# Design review: a minibinder for a Post-SET domain-containing protein

The starting design was a helical minibinder of 85 residues, modelled against a Post-SET domain-containing protein from Actinomycetota. The target sequence may represent one domain of that protein.

Target sequence: MNAELVRIATTEAIFRNVNERIAESAQRFDADEAEFVCECGDRSCTHRLETPLDDYERVRAKPTRFLLAPGHEDGAIEKVVEQRGRFQVVEKFERTVVATVRSLNPRKPKPA

Starting design: QKSLSLFLSSKYKRLASAFLSTFLSFLIRFGLKSEKYPEILEEFEEFLREAIEIYIENGLSEDEIMEEIEDVVERLVKAFLNANQ

The predicted pose of the binder on its target:
């Protein structure tokens, strides 16, 4: 049953959207970096990640890539693709998770 | 378009309002200077509606969905209160 994976992926997508709002505000003030929230699926994670906006934008360019605190990845659904000291970038590979996070991509075109 | 009854329930509206108020307070506390705060919050509310549609499509009950939203709110509040993490 894929319900747990959908729940996890949807939670991660919600935190991605929180970070999008943080990034939008930082860009309007021409900031070079912002403090983002960790986008992992751990219910108890409260990590914030100081991340340059250029790095954040590269993460958001692919709907399957997420910004996590180091060591917070779940190897069953994602693989680390960058490690930058105080944050890391993962890429989702699990089919259900990929489909879910793509459907909730805040940057996808949405023709009416 | 999708089932609107959950989106319009008073329970959902209370949780969404608490979440958005907390998030706005966080943005302001960390020096966000956008005169567009209402637009930012509106975009986020629309995203929450999309996420709830995904939960519904995948068989979560109304109570399960509200529990997930409550957990997300609690986690965000705690993350925003931890200024030095």
């Amino acid at each position: 049953m894929n319900a747990e994976l959908v729940r996890i992926a949807t939670t991660e997508a919600i935190f991605r959207n929180v970070n999008e709002r943080i990034a939008e505000s930082a860009q309007r003030f021409d900031a070079d970096e912002a403090e983002f929230v960790c986008e992992c699926g751990d219910r108890s994670c409260t990590h914030r990640l100081e991340t340059p906006l250029d790095d954040y934008e590269r993460v958001r360019a692919k709907p399957t890539r997420f910004l996590l605190a180091p060591g917070h990845e779940d190897g069953a659904i994602e693989k680390v693709v960058e490690q930058r000291g105080r944050f890391q970038v993962v890429e989702k590979f699990e089919r259900t998770v990929v489909a879910t996070v793509r459907s909730l991509n805040p940057r996808k075109p949405k023709p009416a | 378009q999708k089932s609107l009854s959950l989106f319009l329930s008073s329970k959902y509206k209370r949780l969404a309002s608490a979440f958005l108020s907390t998030f706005l307070s966080f943005l302001i506390r960390f020096g966000l200077k956008s005169e567009k705060y209402p637009e930012i919050l509106e975009e986020f509310e629309e995203f929450l509606r999309e996420a709830i549609e995904i939960y519904i499509e995948n068989g979560l009950s109304e109570d399960e969905i509200m529990e997930e939203i409550e957990d997300v709110v609690e986690r965000l509040v705690k993350a925003f209160l931890n200024a030095n993490q």

The binder met the target mainly through its second, third and fourth helices. Helix 3 ran along the target helix bearing Thr10, Ile14, Asn17 and Arg21, while helix 2 lay near target Val18 and Ile22. Helix 4 covered target Phe15 and the loop from Cys38 to Thr46. All structures and binding outcomes described here were computed, not measured.

## 1. A79I

Binder Ala79, on helix 4, rested against target Thr46, and the first candidate replaced it with isoleucine. For binding to the target, A79I was predicted to be beneficial, and it became the running best.

Ile79 kept the contact with Thr46 and also reached target Val37 and Arg48. The larger, branched side chain probably filled space that alanine's methyl group had left open.

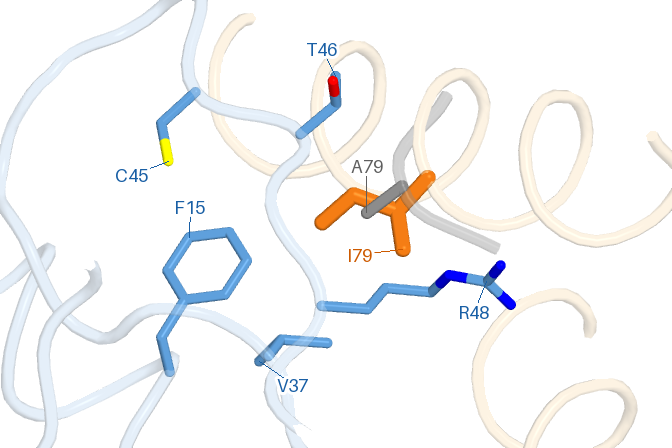
A79I beside target Val37, Thr46 and Arg48, with the old side chain in gray, the new one in orange and target residues in blue. Each close-up shows one of several predicted models, with close polar atoms joined by dashes; the discussion ignores those that don't recur across predictions.

## 2. E50R

This mutation reversed the charge of binder Glu50, a helix 3 residue that formed a salt bridge with target Lys110. The variant's affinity was estimated to be close to that of the running best, and E50R was not kept.

Arg50 hydrogen-bonded to the backbone of target Ser103 instead. Either one polar contact compensated for the other, or neither contributed much.

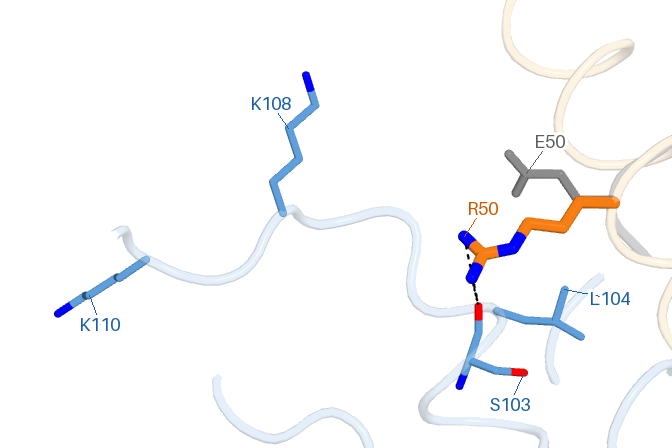
E50R with target Ser103, Leu104, Lys108 and Lys110.

## 3. R75A

Binder Arg75, on helix 4, lay against target Phe15 and Cys45 and hydrogen-bonded to the backbone of Cys38, Cys40, Asp42 and Cys45. With alanine in its place, predicted affinity came out far behind that of the running best.

The variant could not be placed reliably on the target, so its contacts were unknown. Arginine's guanidinium group can donate hydrogen bonds to several backbone carbonyls at once, and losing it probably removed an anchor on the target loop.

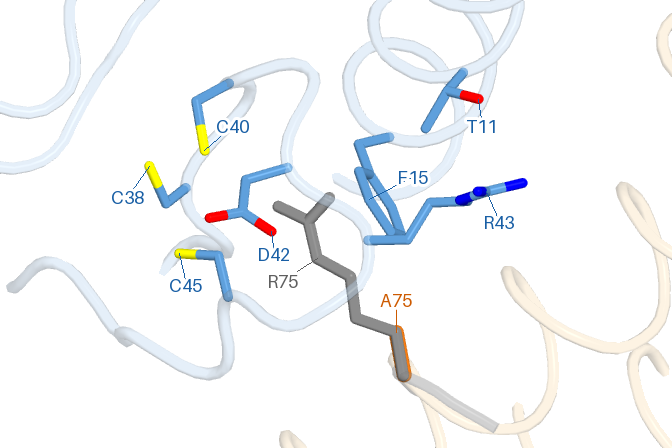
R75A with target Phe15 and loop residues Cys38, Cys40, Asp42 and Cys45.

## 4. E50D

Binder Glu50, the partner of target Lys110, was shortened to aspartate with its charge intact. In the model, the variant looked like neither a better nor a worse binder than the running best, which stayed in place.

Asp50 lost the salt bridge and only grazed target Leu104. Together with E50R, this suggested that the pairing with Lys110 was dispensable.

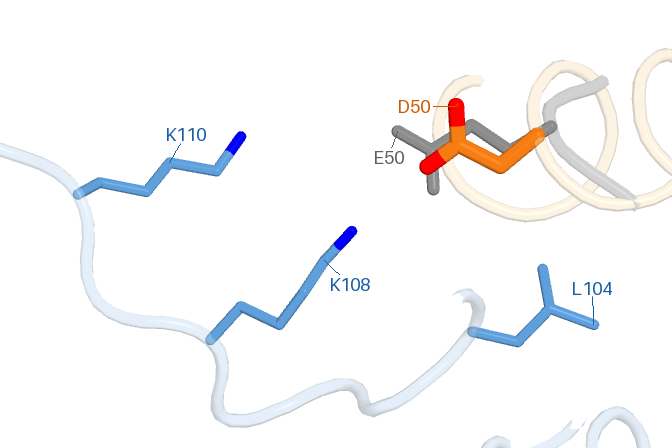
E50D with target Leu104, Lys108 and Lys110.

## 5. N58L+R75V

Leucine replaced binder Asn58, which touched target Val6 from helix 3, and valine replaced the loop-binding Arg75. In silico, N58L+R75V lowered affinity for the target, and both mutations were dropped.

Leu58 contacted target Ala3 and Val6. Val75 sat against target Phe15 and Arg43 but made no hydrogen bonds to the loop, the likely cost. The setback was smaller than with R75A, though the pair did not reveal which new side chain softened it.

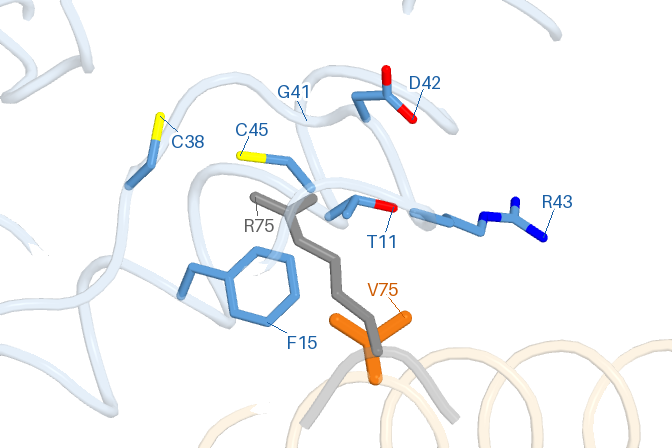
R75V with target Phe15, Cys38, Asp42, Arg43 and Cys45.

## 6. F30Y+Y55W

Binder Phe30, on helix 2, touched target Ile22 and Glu35, while binder Tyr55, on helix 3, touched target Arg7 and Thr10. They became tyrosine and tryptophan, respectively. The pair was predicted to be highly beneficial for binding, and joined A79I in the running best.

Tyr30 settled against target Ser25, Ala26, Phe29 and Ala34 and hydrogen-bonded to the backbone of Glu35. Trp55 hydrogen-bonded to target Thr10 and packed against it and Ile14. Elsewhere, binder Arg29 gained a salt bridge with target Glu35, and binder Phe19 and Phe23 reached target Val18 and Ile22, respectively. Both new rings combined packing with a hydrogen bond, a plausible source of the gain, but neither mutation was tested alone.

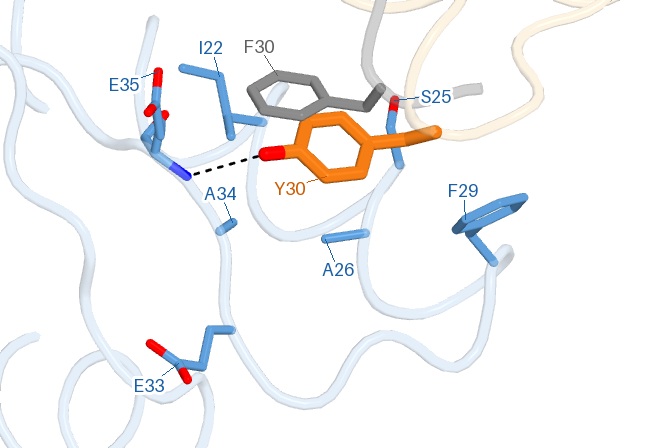
F30Y, with the old binder laid onto the new pose, near target Ser25, Ala26, Phe29, Ala34 and Glu35.

## 7. F47D

Binder Phe47, on helix 3, nestled among target Ala13, Ile14, Asn17 and Leu104. With aspartate there, affinity was estimated to be much lower than that of the new running best.

Asp47 hydrogen-bonded to Asn17 but gave up the nonpolar partners. A short, charged side chain, costly to strip of water, was probably a poor substitute for a ring covering this largely hydrophobic patch.

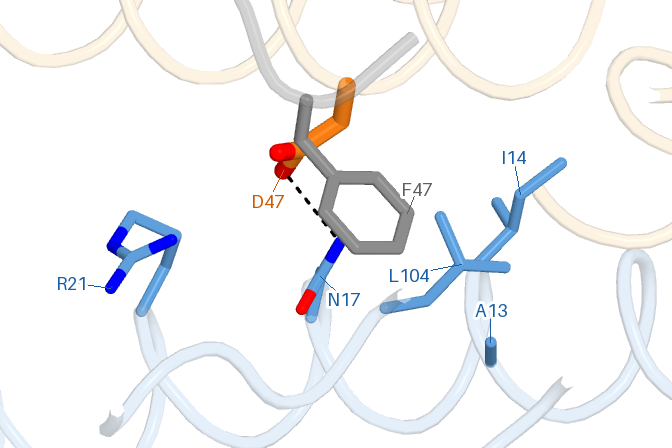
F47D with target Ala13, Ile14, Asn17 and Leu104.

## 8. F23L+K36Q

Binder Phe23, spanning target Val18, Arg21 and Ile22 from helix 2, became leucine. Binder Lys36, on helix 3 near the similarly charged target Arg28, became glutamine. Set against the running best, the variant's computed affinity came out behind.

Gln36 lay against Arg28 without the like-charge pairing, while Leu23 retained only Val18. The smaller footprint at position 23 may have outweighed any electrostatic relief, though the effects were not separated.

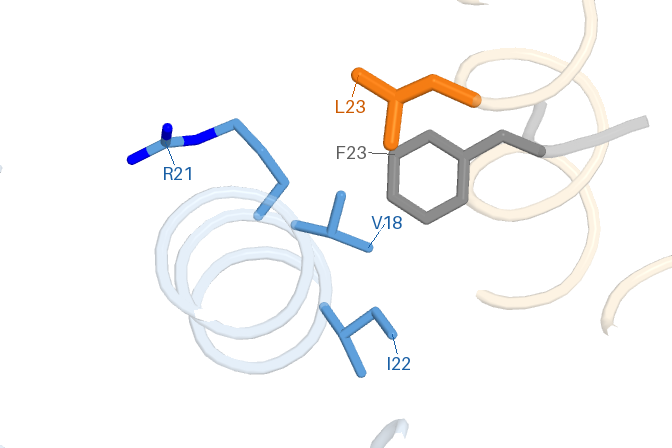
F23L with target Val18, Arg21 and Ile22.

## 9. E50R+D71S

Binder Glu50, which by now only brushed target Leu104 and Lys108, became arginine. Binder Asp71, salt-bridged to target Arg43 from helix 4, became serine. The modelled variant looked like a much worse binder than the running best.

Arg50 again bonded to the backbone of target Ser103, and Ser71 touched Arg43 without pairing with its charge. Because E50R alone had been neutral, the lost salt bridge was the likelier cause, although that earlier comparison preceded F30Y+Y55W.

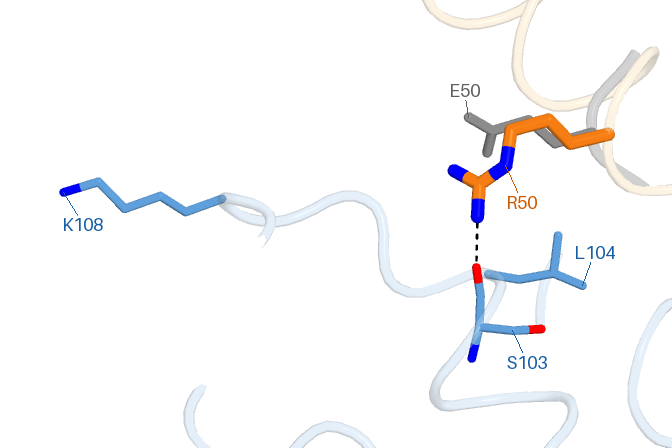
E50R with target Ser103, Leu104 and Lys108.

## 10. F47E+E50R

Glutamate replaced binder Phe47 on the patch around target Ile14 and Leu104, and arginine replaced the lightly engaged binder Glu50. In silico, the pair sharply lowered affinity.

Glu47 contacted only target Asn17, and Arg50 sat near the positive charge of target Lys108. Repulsion may have contributed, but the resemblance to F47D pointed toward lost hydrophobic packing.

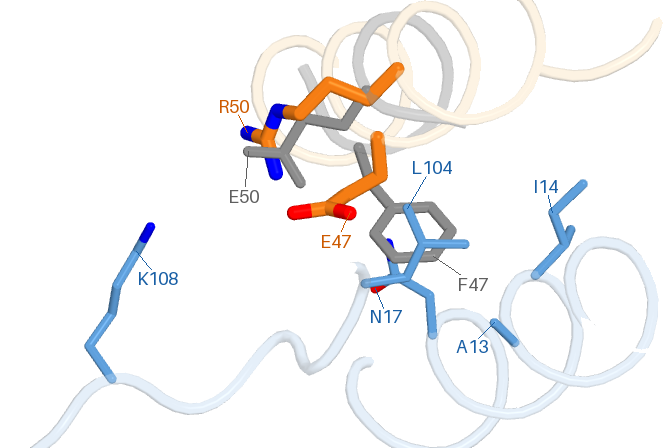
F47E+E50R with target Ala13, Ile14, Asn17, Leu104 and Lys108.

## 11. I54S

Binder Ile54, on helix 3, leaned on target Leu104 and was changed to serine. For binding to the target, I54S was predicted to be very harmful.

Ser54 made only glancing contact with target Val6, Thr10 and Thr100, and some helix 2 packing on target Val18 and Ile22 disappeared. Isoleucine probably supplied nonpolar bulk beside Leu104 that a small, polar residue could not match.

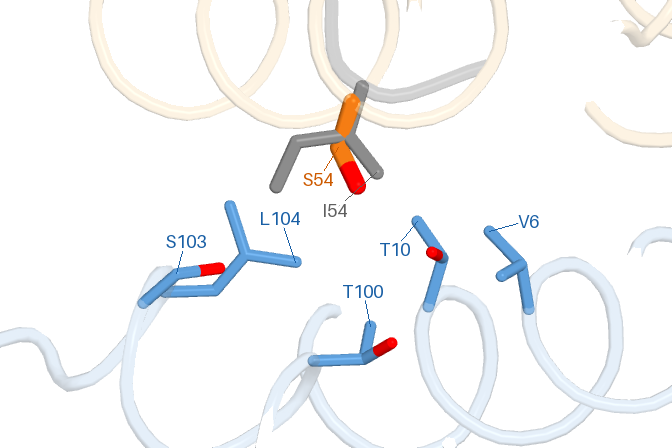
I54S with target Val6, Thr10, Thr100 and Leu104.

## 12. F47E

This candidate changed only binder Phe47, replacing the ring that met target Ala13, Ile14, Asn17 and Leu104 with glutamate. Its affinity was estimated to be far below that of the running best.

Like aspartate, Glu47 kept only Asn17, to which it hydrogen-bonded. F47E thus caused a large predicted loss without E50R, supporting the inference that this site needed hydrophobic coverage.

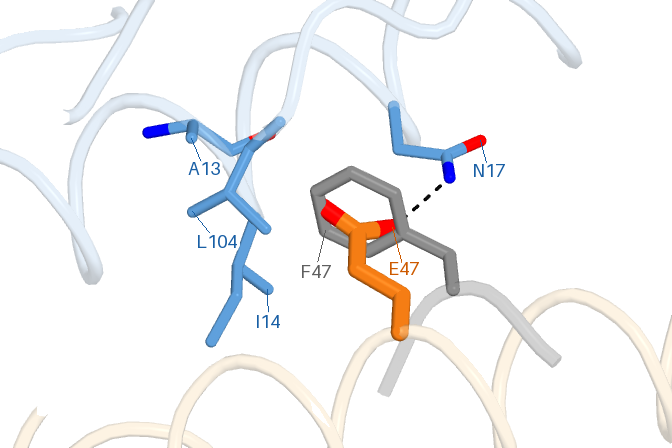
F47E with target Ala13, Ile14, Asn17 and Leu104.

## 13. E68G+I79H

On binder helix 4, Glu68 formed salt bridges with target Arg7 and Arg43. Binder Ile79 fitted against target Val37, Thr46 and Arg48, its backbone hydrogen-bonding to Arg48. With glycine and histidine in their respective places, predicted affinity came out far behind the running best.

No trustworthy binding arrangement emerged, so contacts could not explain the result. Glycine removed a charge and may have loosened the helix, while histidine put a polar ring in a packing site. Either or both could have been responsible.

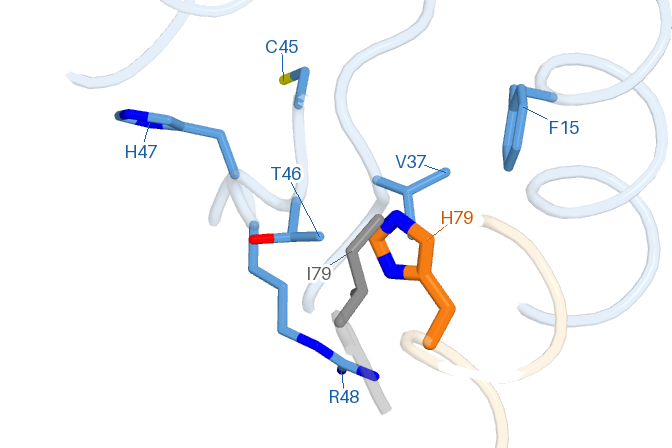
I79H with target Val37, Thr46, His47 and Arg48.

## 14. F47E+I54S

Binder Phe47 and Ile54, which shared target Leu104 as a partner, were changed together to glutamate and serine. By prediction, the variant looked like a far weaker binder than the running best.

Glu47 touched target Asn17 and found a salt bridge with Arg21, and Ser54 this time stayed against Leu104. These contacts apparently could not make up for the hydrophobic surface removed.

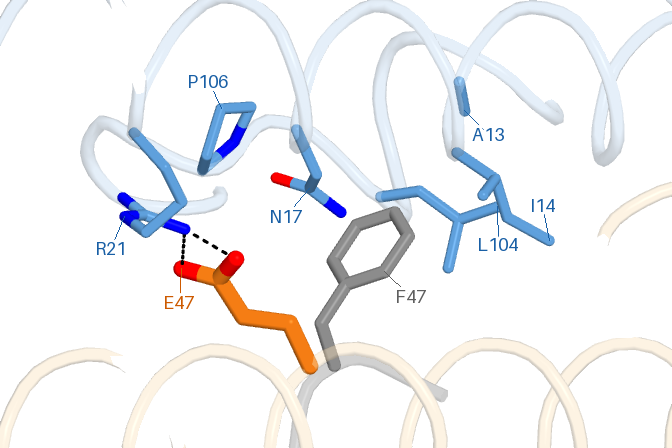
F47E with target Ile14, Asn17, Arg21 and Leu104.

## 15. V72D

Binder Val72, on helix 4, sat against target Ile14 and Phe15 and was replaced by aspartate. In silico, V72D greatly reduced affinity.

Asp72 kept Phe15 but lost Ile14. The two side chains are similar in size, so the likely penalty was a carboxylate pressed against nonpolar surface with no compensating charge.

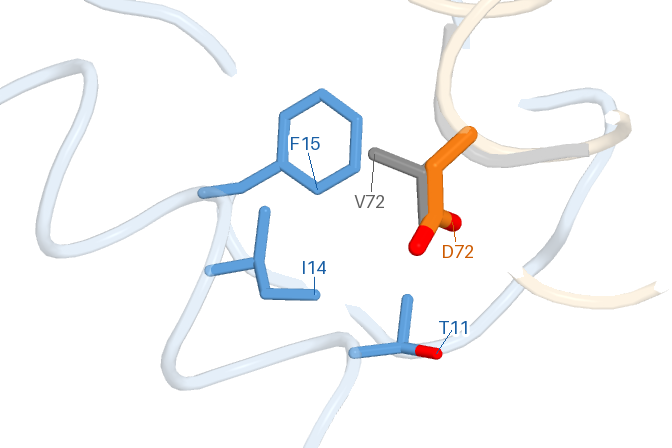
V72D with target Thr11, Ile14 and Phe15.

## 16. F26L+L76F

Binder Phe26, touching target Ile22 from helix 2, became leucine, and binder Leu76, touching target Phe15 and Val18 from helix 4, became phenylalanine. The exchange was computed to be very harmful to binding.

Both positions kept their partners, so the direct contacts did not explain the loss. Binder Phe23 lost target Ile22 and binder Tyr30 lost target Ala26, hinting that the redistributed bulk had shifted helix 2.

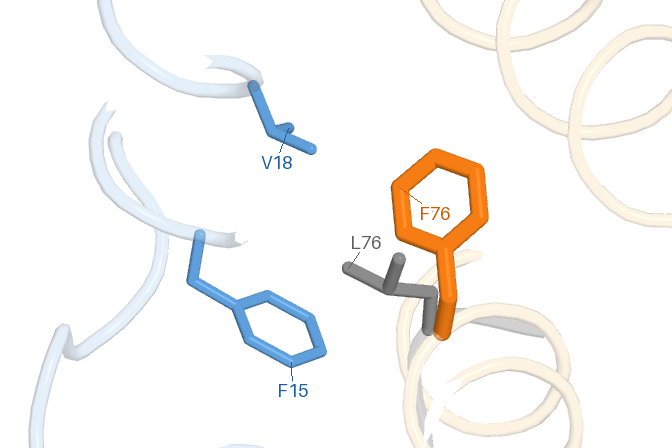
L76F with target Phe15 and Val18.

## 17. F19N+I79L

Asparagine replaced binder Phe19, which met target Val18 from helix 2. Leucine replaced binder Ile79 beside target Val37, Thr46 and Arg48. Affinity was estimated to be much lower than that of the running best.

Leu79 kept those neighbours and added target Phe15, but lacked the backbone hydrogen bond to Arg48. Asn19 had no consistent target contact, and nearby binder Phe23 and Leu27 lost packing. Disruption of helix 2 was a plausible cause, although I79L could not be cleared.

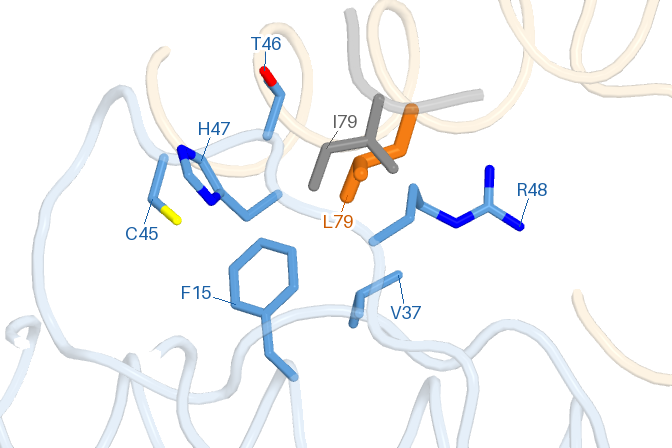
I79L with target Phe15, Val37, Thr46 and Arg48.

## 18. F44V+A83Q

Binder Phe44, on helix 3, only skimmed target Ile14, Asn17 and Val18, while binder Ala83, on helix 4, touched target Arg48. They became valine and glutamine, respectively. The variant's predicted affinity came out far behind that of the running best.

Neither new residue held a lasting target contact, and binder Phe19 and Phe23 both lost target Val18. Phe44 may have braced those rings from within the binder, or glutamine may have fitted poorly near Arg48.

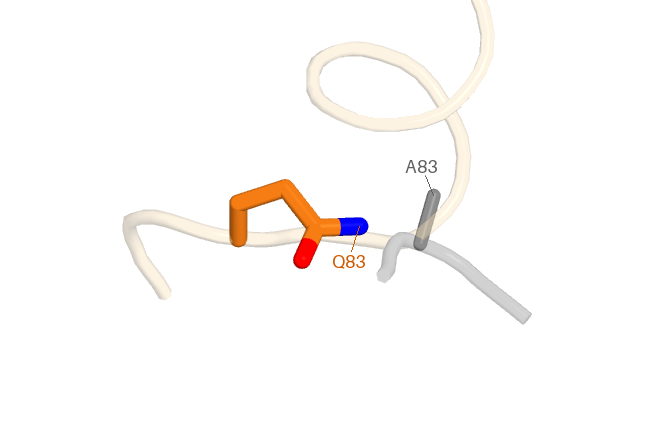
A83Q, with the old binder laid onto the new pose and no target residue close enough to be drawn.

## The final design and what the target favored

The best design overall was candidate 6, carrying F30Y+Y55W+A79I. It was predicted to bind far better than the starting design, and its interface was modelled with confidence.

Final design: QKSLSLFLSSKYKRLASAFLSTFLSFLIRYGLKSEKYPEILEEFEEFLREAIEIWIENGLSEDEIMEEIEDVVERLVKIFLNANQ

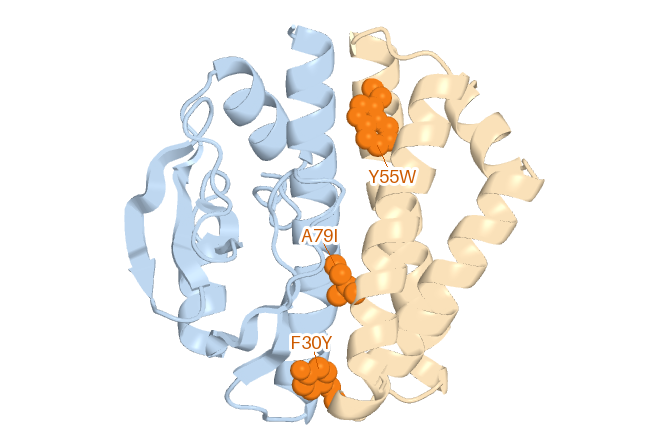
The final complex, with the target in pale blue, the binder in pale orange and the side chains changed by F30Y+Y55W+A79I as orange spheres.

The predictions favored hydrophobic coverage of target Ile14, Phe15 and Leu104. The clearest evidence came from binder Phe47, Ile54 and Val72, where each polar or acidic replacement tested alone was very costly, even when it made a new hydrogen bond. Isoleucine suited binder position 79 better than alanine, and the hydrogen-bonding aromatics Tyr30 and Trp55 were favored as a pair. Paired mutations gave less direct support for retaining binder Phe19, Phe23, Phe26, Phe44 and Leu76 around target Val18 and Ile22.

Among polar contacts, the predictions most clearly favored binder Arg75, bonded to the backbone of the target's cysteine-containing loop. Acidic residues at binder positions 68 and 71, facing target Arg43, also appeared worth keeping, though neither was tested alone. Binder position 50 tolerated either charge in single mutations. The changes to avoid, on this computed evidence, were shortening Arg75, placing carboxylates on the hydrophobic face, and trading nonpolar bulk for small polar side chains.